Side-chain swaps in a minibinder against a DUF1858 domain-containing protein

The surface our binder covers on the target, a DUF1858 domain-containing protein from Bacillaceae, is made of helices and their connecting loops, with methionines and isoleucines lying among polar and positively charged side chains.

Target sequence: MGRGTVDLAKTVLELCEEHEDFKDTMHVIGFEQITKPGMLQSMGRIMTIPKGCRAKGRDLGDVIRQLEEMGYDVVETPKTGGEQR

The starting design is a 94-residue minibinder that meets this surface with its first two helices.

Starting sequence: SEEKREAKVALAEQIVVEFSAGDYGGNEDIENEAARILAQIILAAALPGQRRRFRRLRRRLLRFARRVSGRISRRDRRLLRRIARIIDRLIRLA

Computed backbone of the complex, before any changes:
């Protein structure tokens, strides 16, 4: 059984709300700053895993493989250029 | 107003990027204090106004940077100065 779906388009805060112990997952994949005082409720509202990868110079593909090895299904809901709202 | 809100969020994202790049001399207490200051700035950026709070937090950040200057790298000192300039942009938008 998988540990659930990680949608890369979601914020880190949203992922932590959807998955138990996701702060620990973020630490394991190299984004420990989210555990620092006040950061989940501040940084986590605007940060996504791809943004974090760019900030730290981490290859997103490597992080996706790490998440899959930990038991997650990884998806990314596309930003659509066709949405008109 | 929506444009203002989006601009402040973009500046908060820049602060997050800068914070994430620092190592703070490997000193957990220094990193935690920086985190506490920056978290408050990021939260304030999501609210309308807040110019006085941004000014106060900028002063706190610069005082902190001066206090820890000898215990962090030149790179981290530059990082903190860049964050202070981002806060100046938040003040102008507030």

Every structure and binding effect here comes from computation, not measurement. We compare each mutant with the working design, meaning the best one so far.

1. Does E13D weaken this binder? Yes, it is predicted to bind far more weakly. Glu13, on the binder's first helix, rests against target Ile46 and forms a salt bridge with Lys51. The shorter aspartate pairs with target Lys51 and Arg54 but leaves Ile46, and the whole binder shifts, rearranging other contacts. Reach may matter more here than charge pairing, and we keep the starting design.

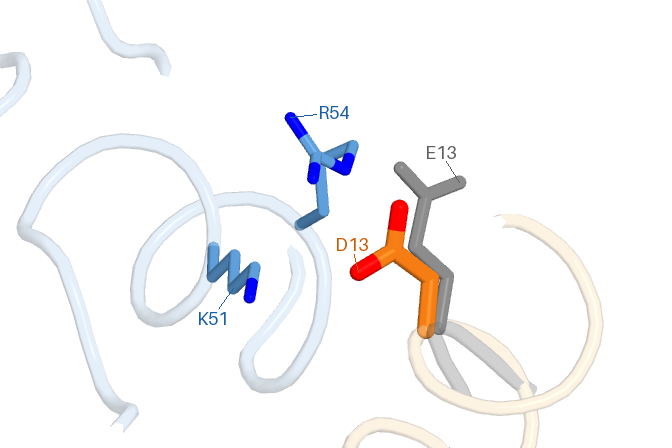
E13D beside target Lys51 and Arg54, with the old binder laid onto the new pose, the old side chain gray, the new one orange and target residues blue. In every panel, a dashed line is a polar contact in that particular model; some don't hold up in repeat predictions, and the text doesn't count them.

2. Would V16F make the binder better? Probably, yes. On the first helix, Val16 touches target Met43, Ile46 and Met47. Phenylalanine gives up Ile46, keeps both methionines and adds Gln33, Ile34 and Met39, while a few neighbouring contacts rearrange. The ring seems to cover this largely hydrophobic patch more fully, and the mutant becomes the working design.

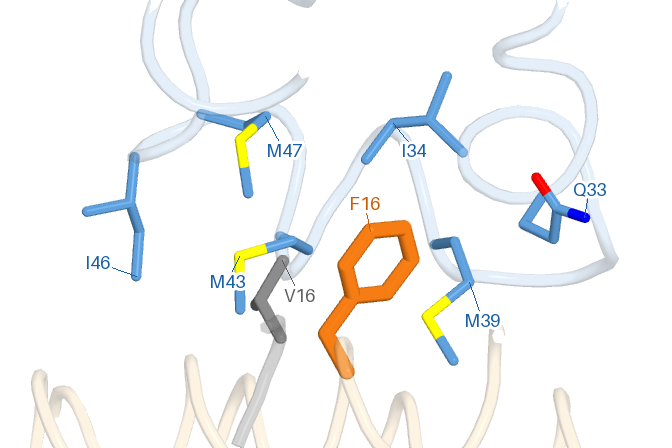
V16F among target Gln33, Ile34, Met39, Met43, Ile46 and Met47.

3. Should A39S go into the affinity-maturation round? It is optional; predicted binding is unaffected. Ala39, on the binder's second helix, lies against target Gly38 and Met39. Serine does too, and its hydroxyl bonds to the backbone of target Pro37. That hydrogen bond may only repay the cost of leaving water, so we keep alanine.

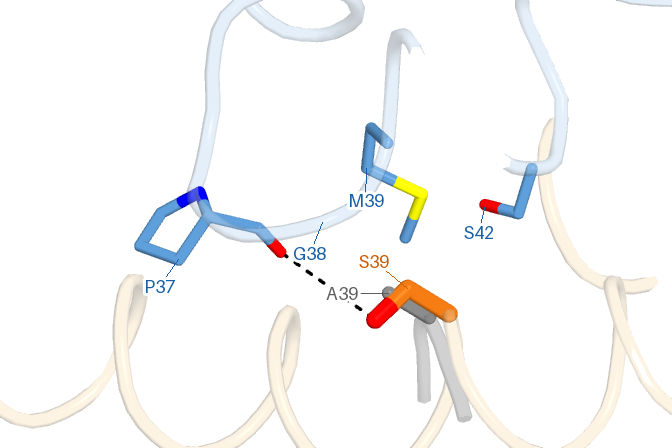
A39S beside target Pro37, Gly38, Met39 and Ser42.

4. Can you tell me if I42H compromises binding? Yes, predicted binding is severely compromised. From the second helix, Ile42 fits against target Met39, Ser42 and Met43, whereas histidine retains only Met43. A flat, polar ring is probably a poor substitute for a branched hydrocarbon beside these methionines. Isoleucine stays.

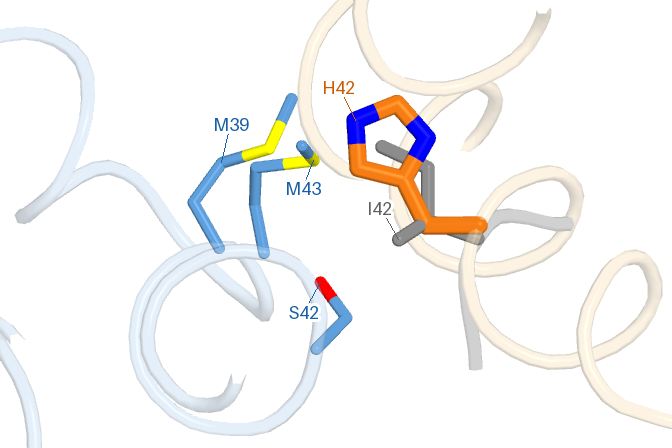
I42H beside target Met39, Ser42 and Met43.

5. Does R36L make this a weaker binder? No, computed binding is unchanged. Arg36, on the second helix, leans on Pro37 in a target loop, and so does leucine. The contact apparently needs no positive charge, but with nothing gained we leave arginine in place.

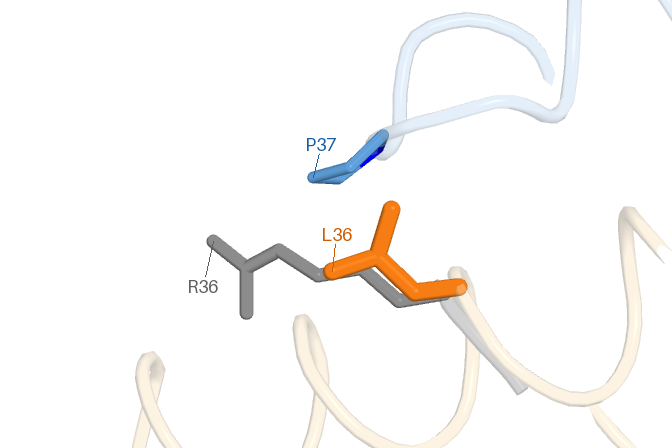
R36L beside target Pro37.

6. Would E31H improve the binder? Probably not; it looks unchanged. Glu31, on the second helix, forms a salt bridge with target Lys36. Histidine loses the bridge, still touches the lysine and hydrogen bonds to target Gln33. One polar interaction may offset the other, and glutamate remains.

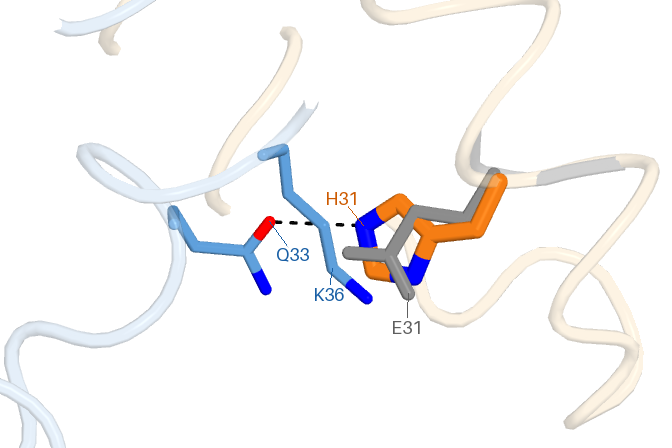
E31H with target Gln33 and Lys36.

7. Should F16W go into affinity maturation? We could take it or leave it, as modelled binding holds steady. Tryptophan keeps all of Phe16's partners and reaches target Lys56, while binder Val17 meets target Ala55. These added contacts bring no evident benefit, perhaps because phenylalanine already covers what matters. We keep Phe16.

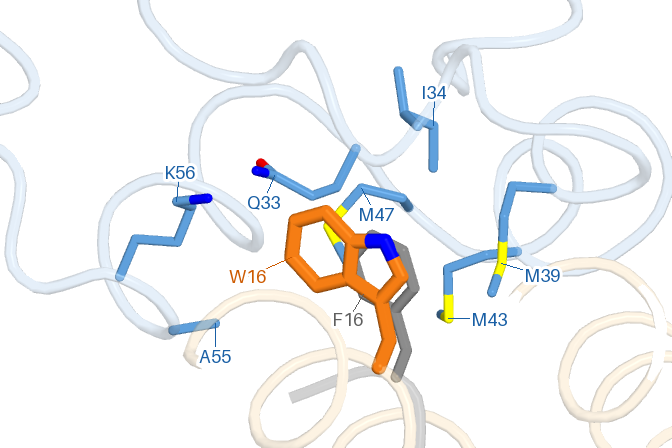
F16W among target Gln33, Ile34, Met39, Met43, Met47, Ala55 and Lys56.

8. Can you tell me if A46L compromises binding? It doesn't; it is predicted to strengthen it. Ala46, on the binder's second helix, has no lasting contact with the target. Leucine extends to target Arg45 and Ile46, probably burying surface that alanine cannot reach. The swap joins V16F in the working design.

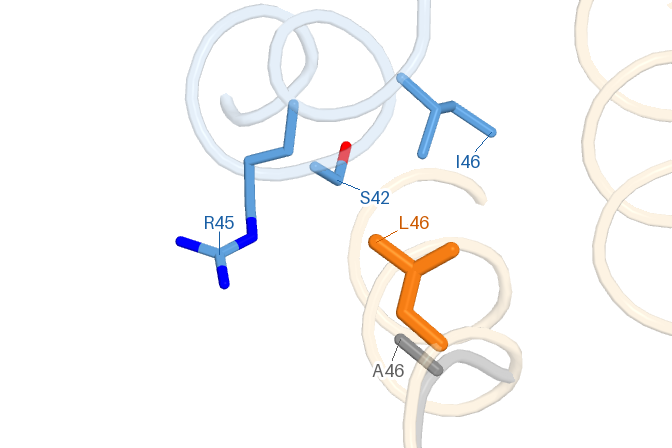
A46L beside target Ser42, Arg45 and Ile46.

9. Does L46Q weaken the binder? No, binding is expected to stay about the same. Glutamine loses leucine's contact with target Arg45, but remains against Ile46 and hydrogen bonds to the backbone of Ser42. This suggests that a polar side chain also serves if it spans the gap. Leucine is carried forward.

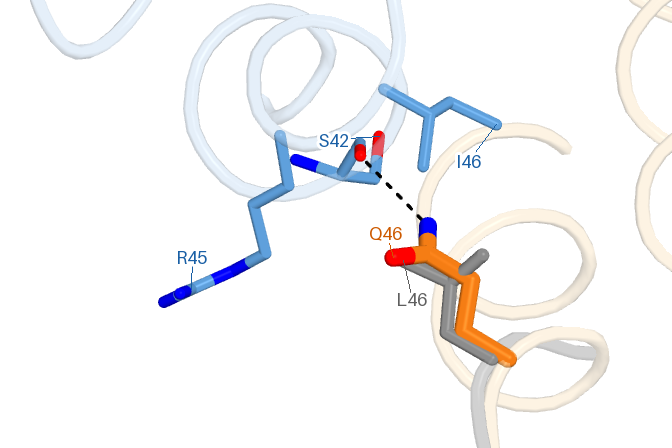
L46Q beside target Ser42, Arg45 and Ile46.

10. Would A39S make the binder better now that it carries Leu46? Probably not; again it looks unchanged. Serine keeps alanine's contacts with target Gly38 and Met39 and makes the same backbone hydrogen bond to Pro37. Either small residue seems to fit, and alanine stays.

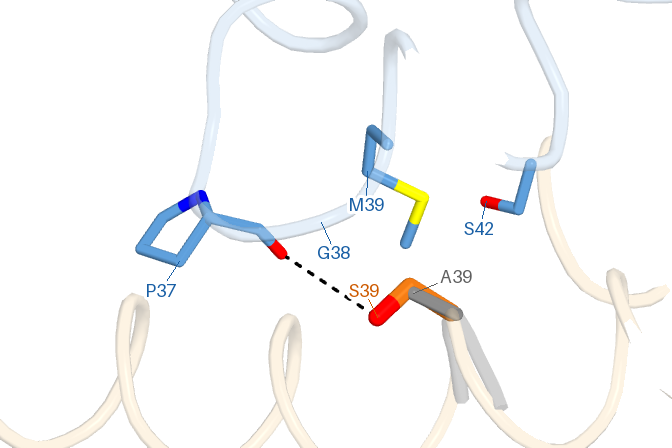
A39S in the Leu46 binder, beside target Pro37, Gly38, Met39 and Ser42.

11. Should F19E go into the affinity-maturation round? No; it is predicted to undermine binding. Phe19, on the first helix, lies across target Gln33, Lys36 and Met39. Glutamate only grazes Met39, and binder Ala35 also parts from target Lys36. The likely cost is lost nonpolar packing, with no salt bridge to that lysine in return. We retain phenylalanine.

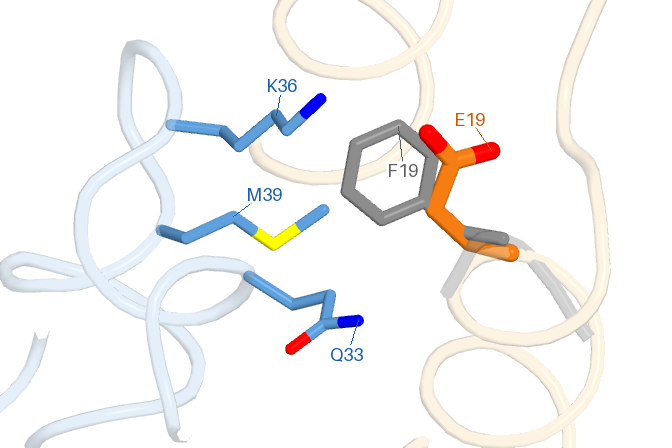
F19E beside target Gln33, Lys36 and Met39.

12. Can you tell me if R36L compromises the binder that carries Leu46? No, predicted binding is intact. Leucine once more takes over arginine's contact with target Pro37, which suggests that the carbon portion of either side chain suffices. The working design keeps arginine.

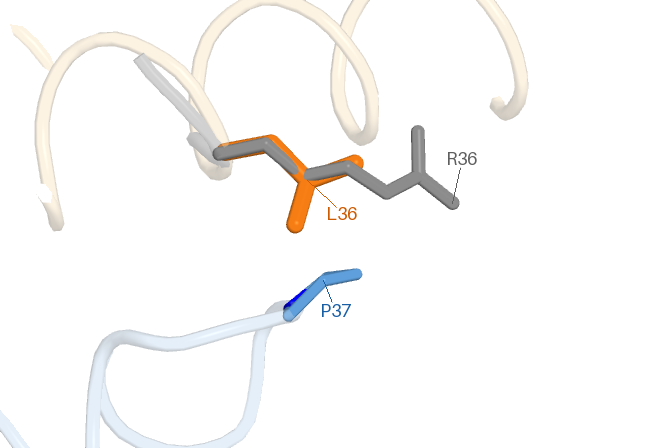
R36L in the Leu46 binder, beside target Pro37.

13. Does A12G make this a weaker binder? No, computed binding is much the same. Ala12, on the first helix, only brushes target Met43, as does glycine, while binder Glu13 picks up a contact with target Ile46. The methyl group appears to contribute little, though we keep it.

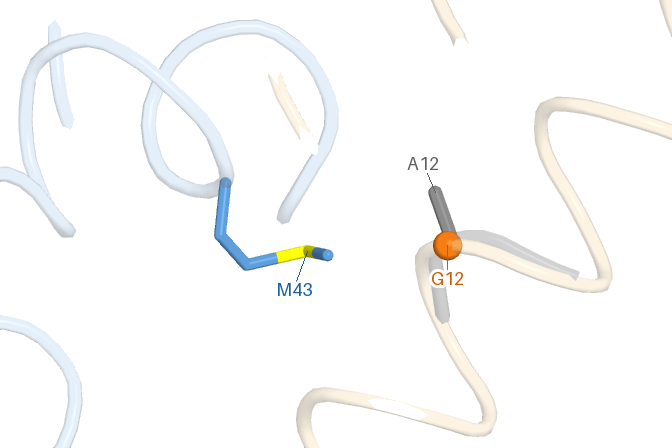
A12G near target Met43.

14. Would F19W make the binder better? Probably not; it looks about as good as before. Like phenylalanine, tryptophan covers target Gln33, Lys36 and Met39, though binder Glu31 and Ala35 lose their packing against that lysine. The larger ring finds no new partner, and Phe19 stays.

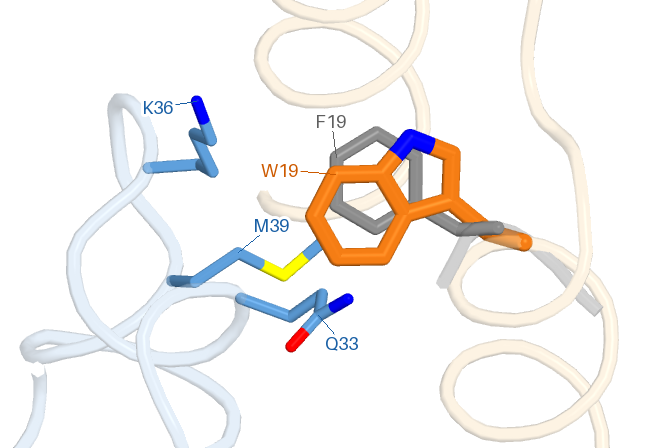
F19W beside target Gln33, Lys36 and Met39.

15. Should E13Y go into affinity maturation? Yes; it is predicted to boost binding. In the working design, Glu13 touches target Met43 and pairs with Lys51. Tyrosine gives up the salt bridge, lies against target Met43, Ile46, Met47, Lys51 and Ala55, and hydrogen bonds to the backbone of Ile46. Binder Val9 and Val17 also gain contacts, with target Ile46 and Ala55 respectively. As with aspartate, reach and packing seem to count for more than charge, and tyrosine enters the working design.

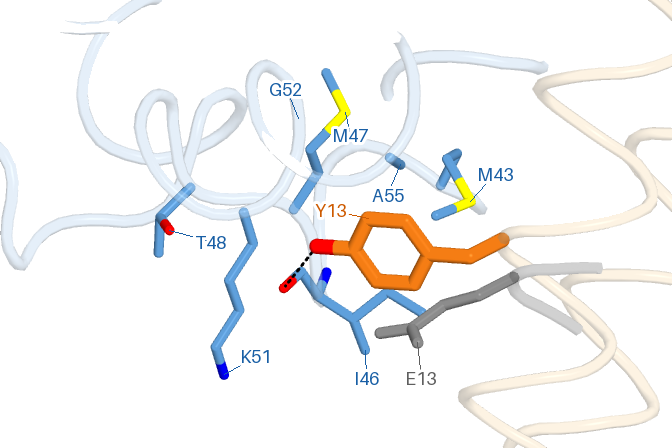
E13Y among target Met43, Ile46, Met47, Thr48, Lys51, Gly52 and Ala55.

16. Can you tell me if L43D compromises binding? No, modelled binding holds. Leu43, on the binder's second helix, touches target Ser42, while aspartate instead forms a salt bridge with target Arg45. The exchange appears roughly even, so leucine remains.

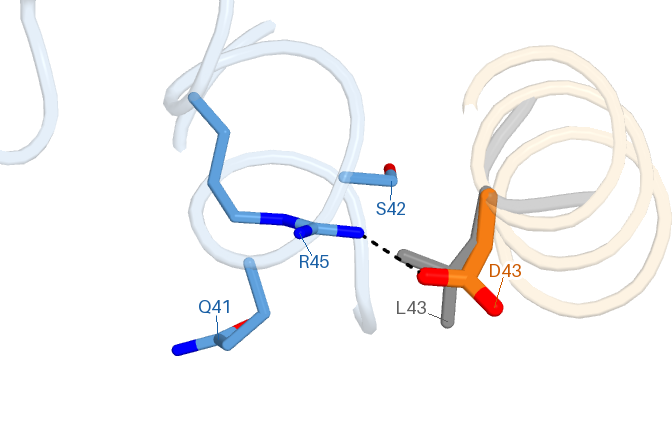
L43D beside target Gln41, Ser42 and Arg45.

17. Does F19M weaken the binder? No, predicted binding is unchanged. Methionine lets go of target Lys36 but preserves the contacts with Gln33 and Met39. Taken with glutamate and tryptophan, this suggests that the position needs hydrophobic bulk, with or without a ring. We keep phenylalanine.

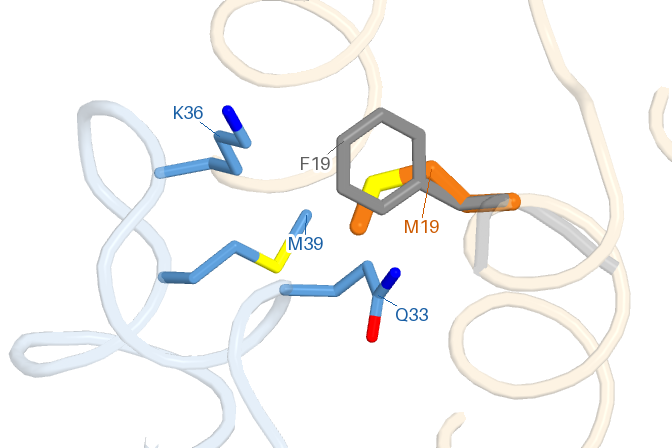
F19M beside target Gln33, Lys36 and Met39.

The best design of the series carries E13Y, V16F and A46L. It is predicted to bind far better than the start, and its interface is modelled with confidence.

Final sequence: SEEKREAKVALAYQIFVEFSAGDYGGNEDIENEAARILAQIILAALLPGQRRRFRRLRRRLLRFARRVSGRISRRDRRLLRRIARIIDRLIRLA

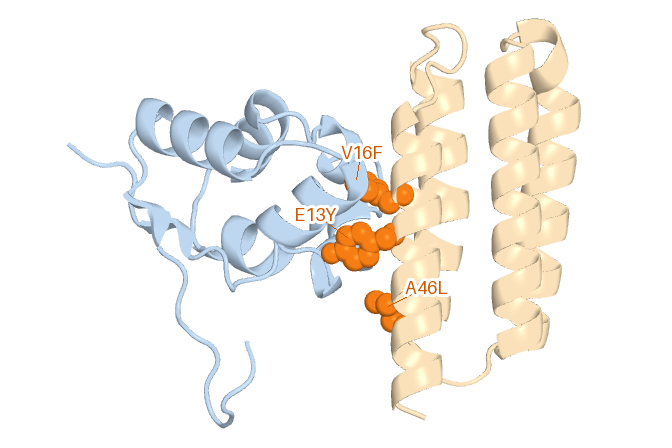
The final complex, with the target pale blue, the binder pale orange and the side chains that differ from the start as orange spheres.

So what does this target want from a binder? The predictions favor broad hydrophobic cover of its Met39, Met43, Ile46 and Met47. On the binder's first helix, that means tyrosine at 13, phenylalanine or tryptophan at 16, and a large nonpolar side chain at 19. On the second, it means isoleucine at 42 and a residue at 46 long enough to reach target Ile46, such as leucine or glutamine.

Binder positions 12, 31, 36, 39 and 43 tolerate the swaps tried, and new hydrogen bonds or salt bridges among them bring no predicted gain. The swaps to avoid are those that surrender packing on the hydrophobic patch for a charged or polar group: aspartate at 13, glutamate at 19 and histidine at 42.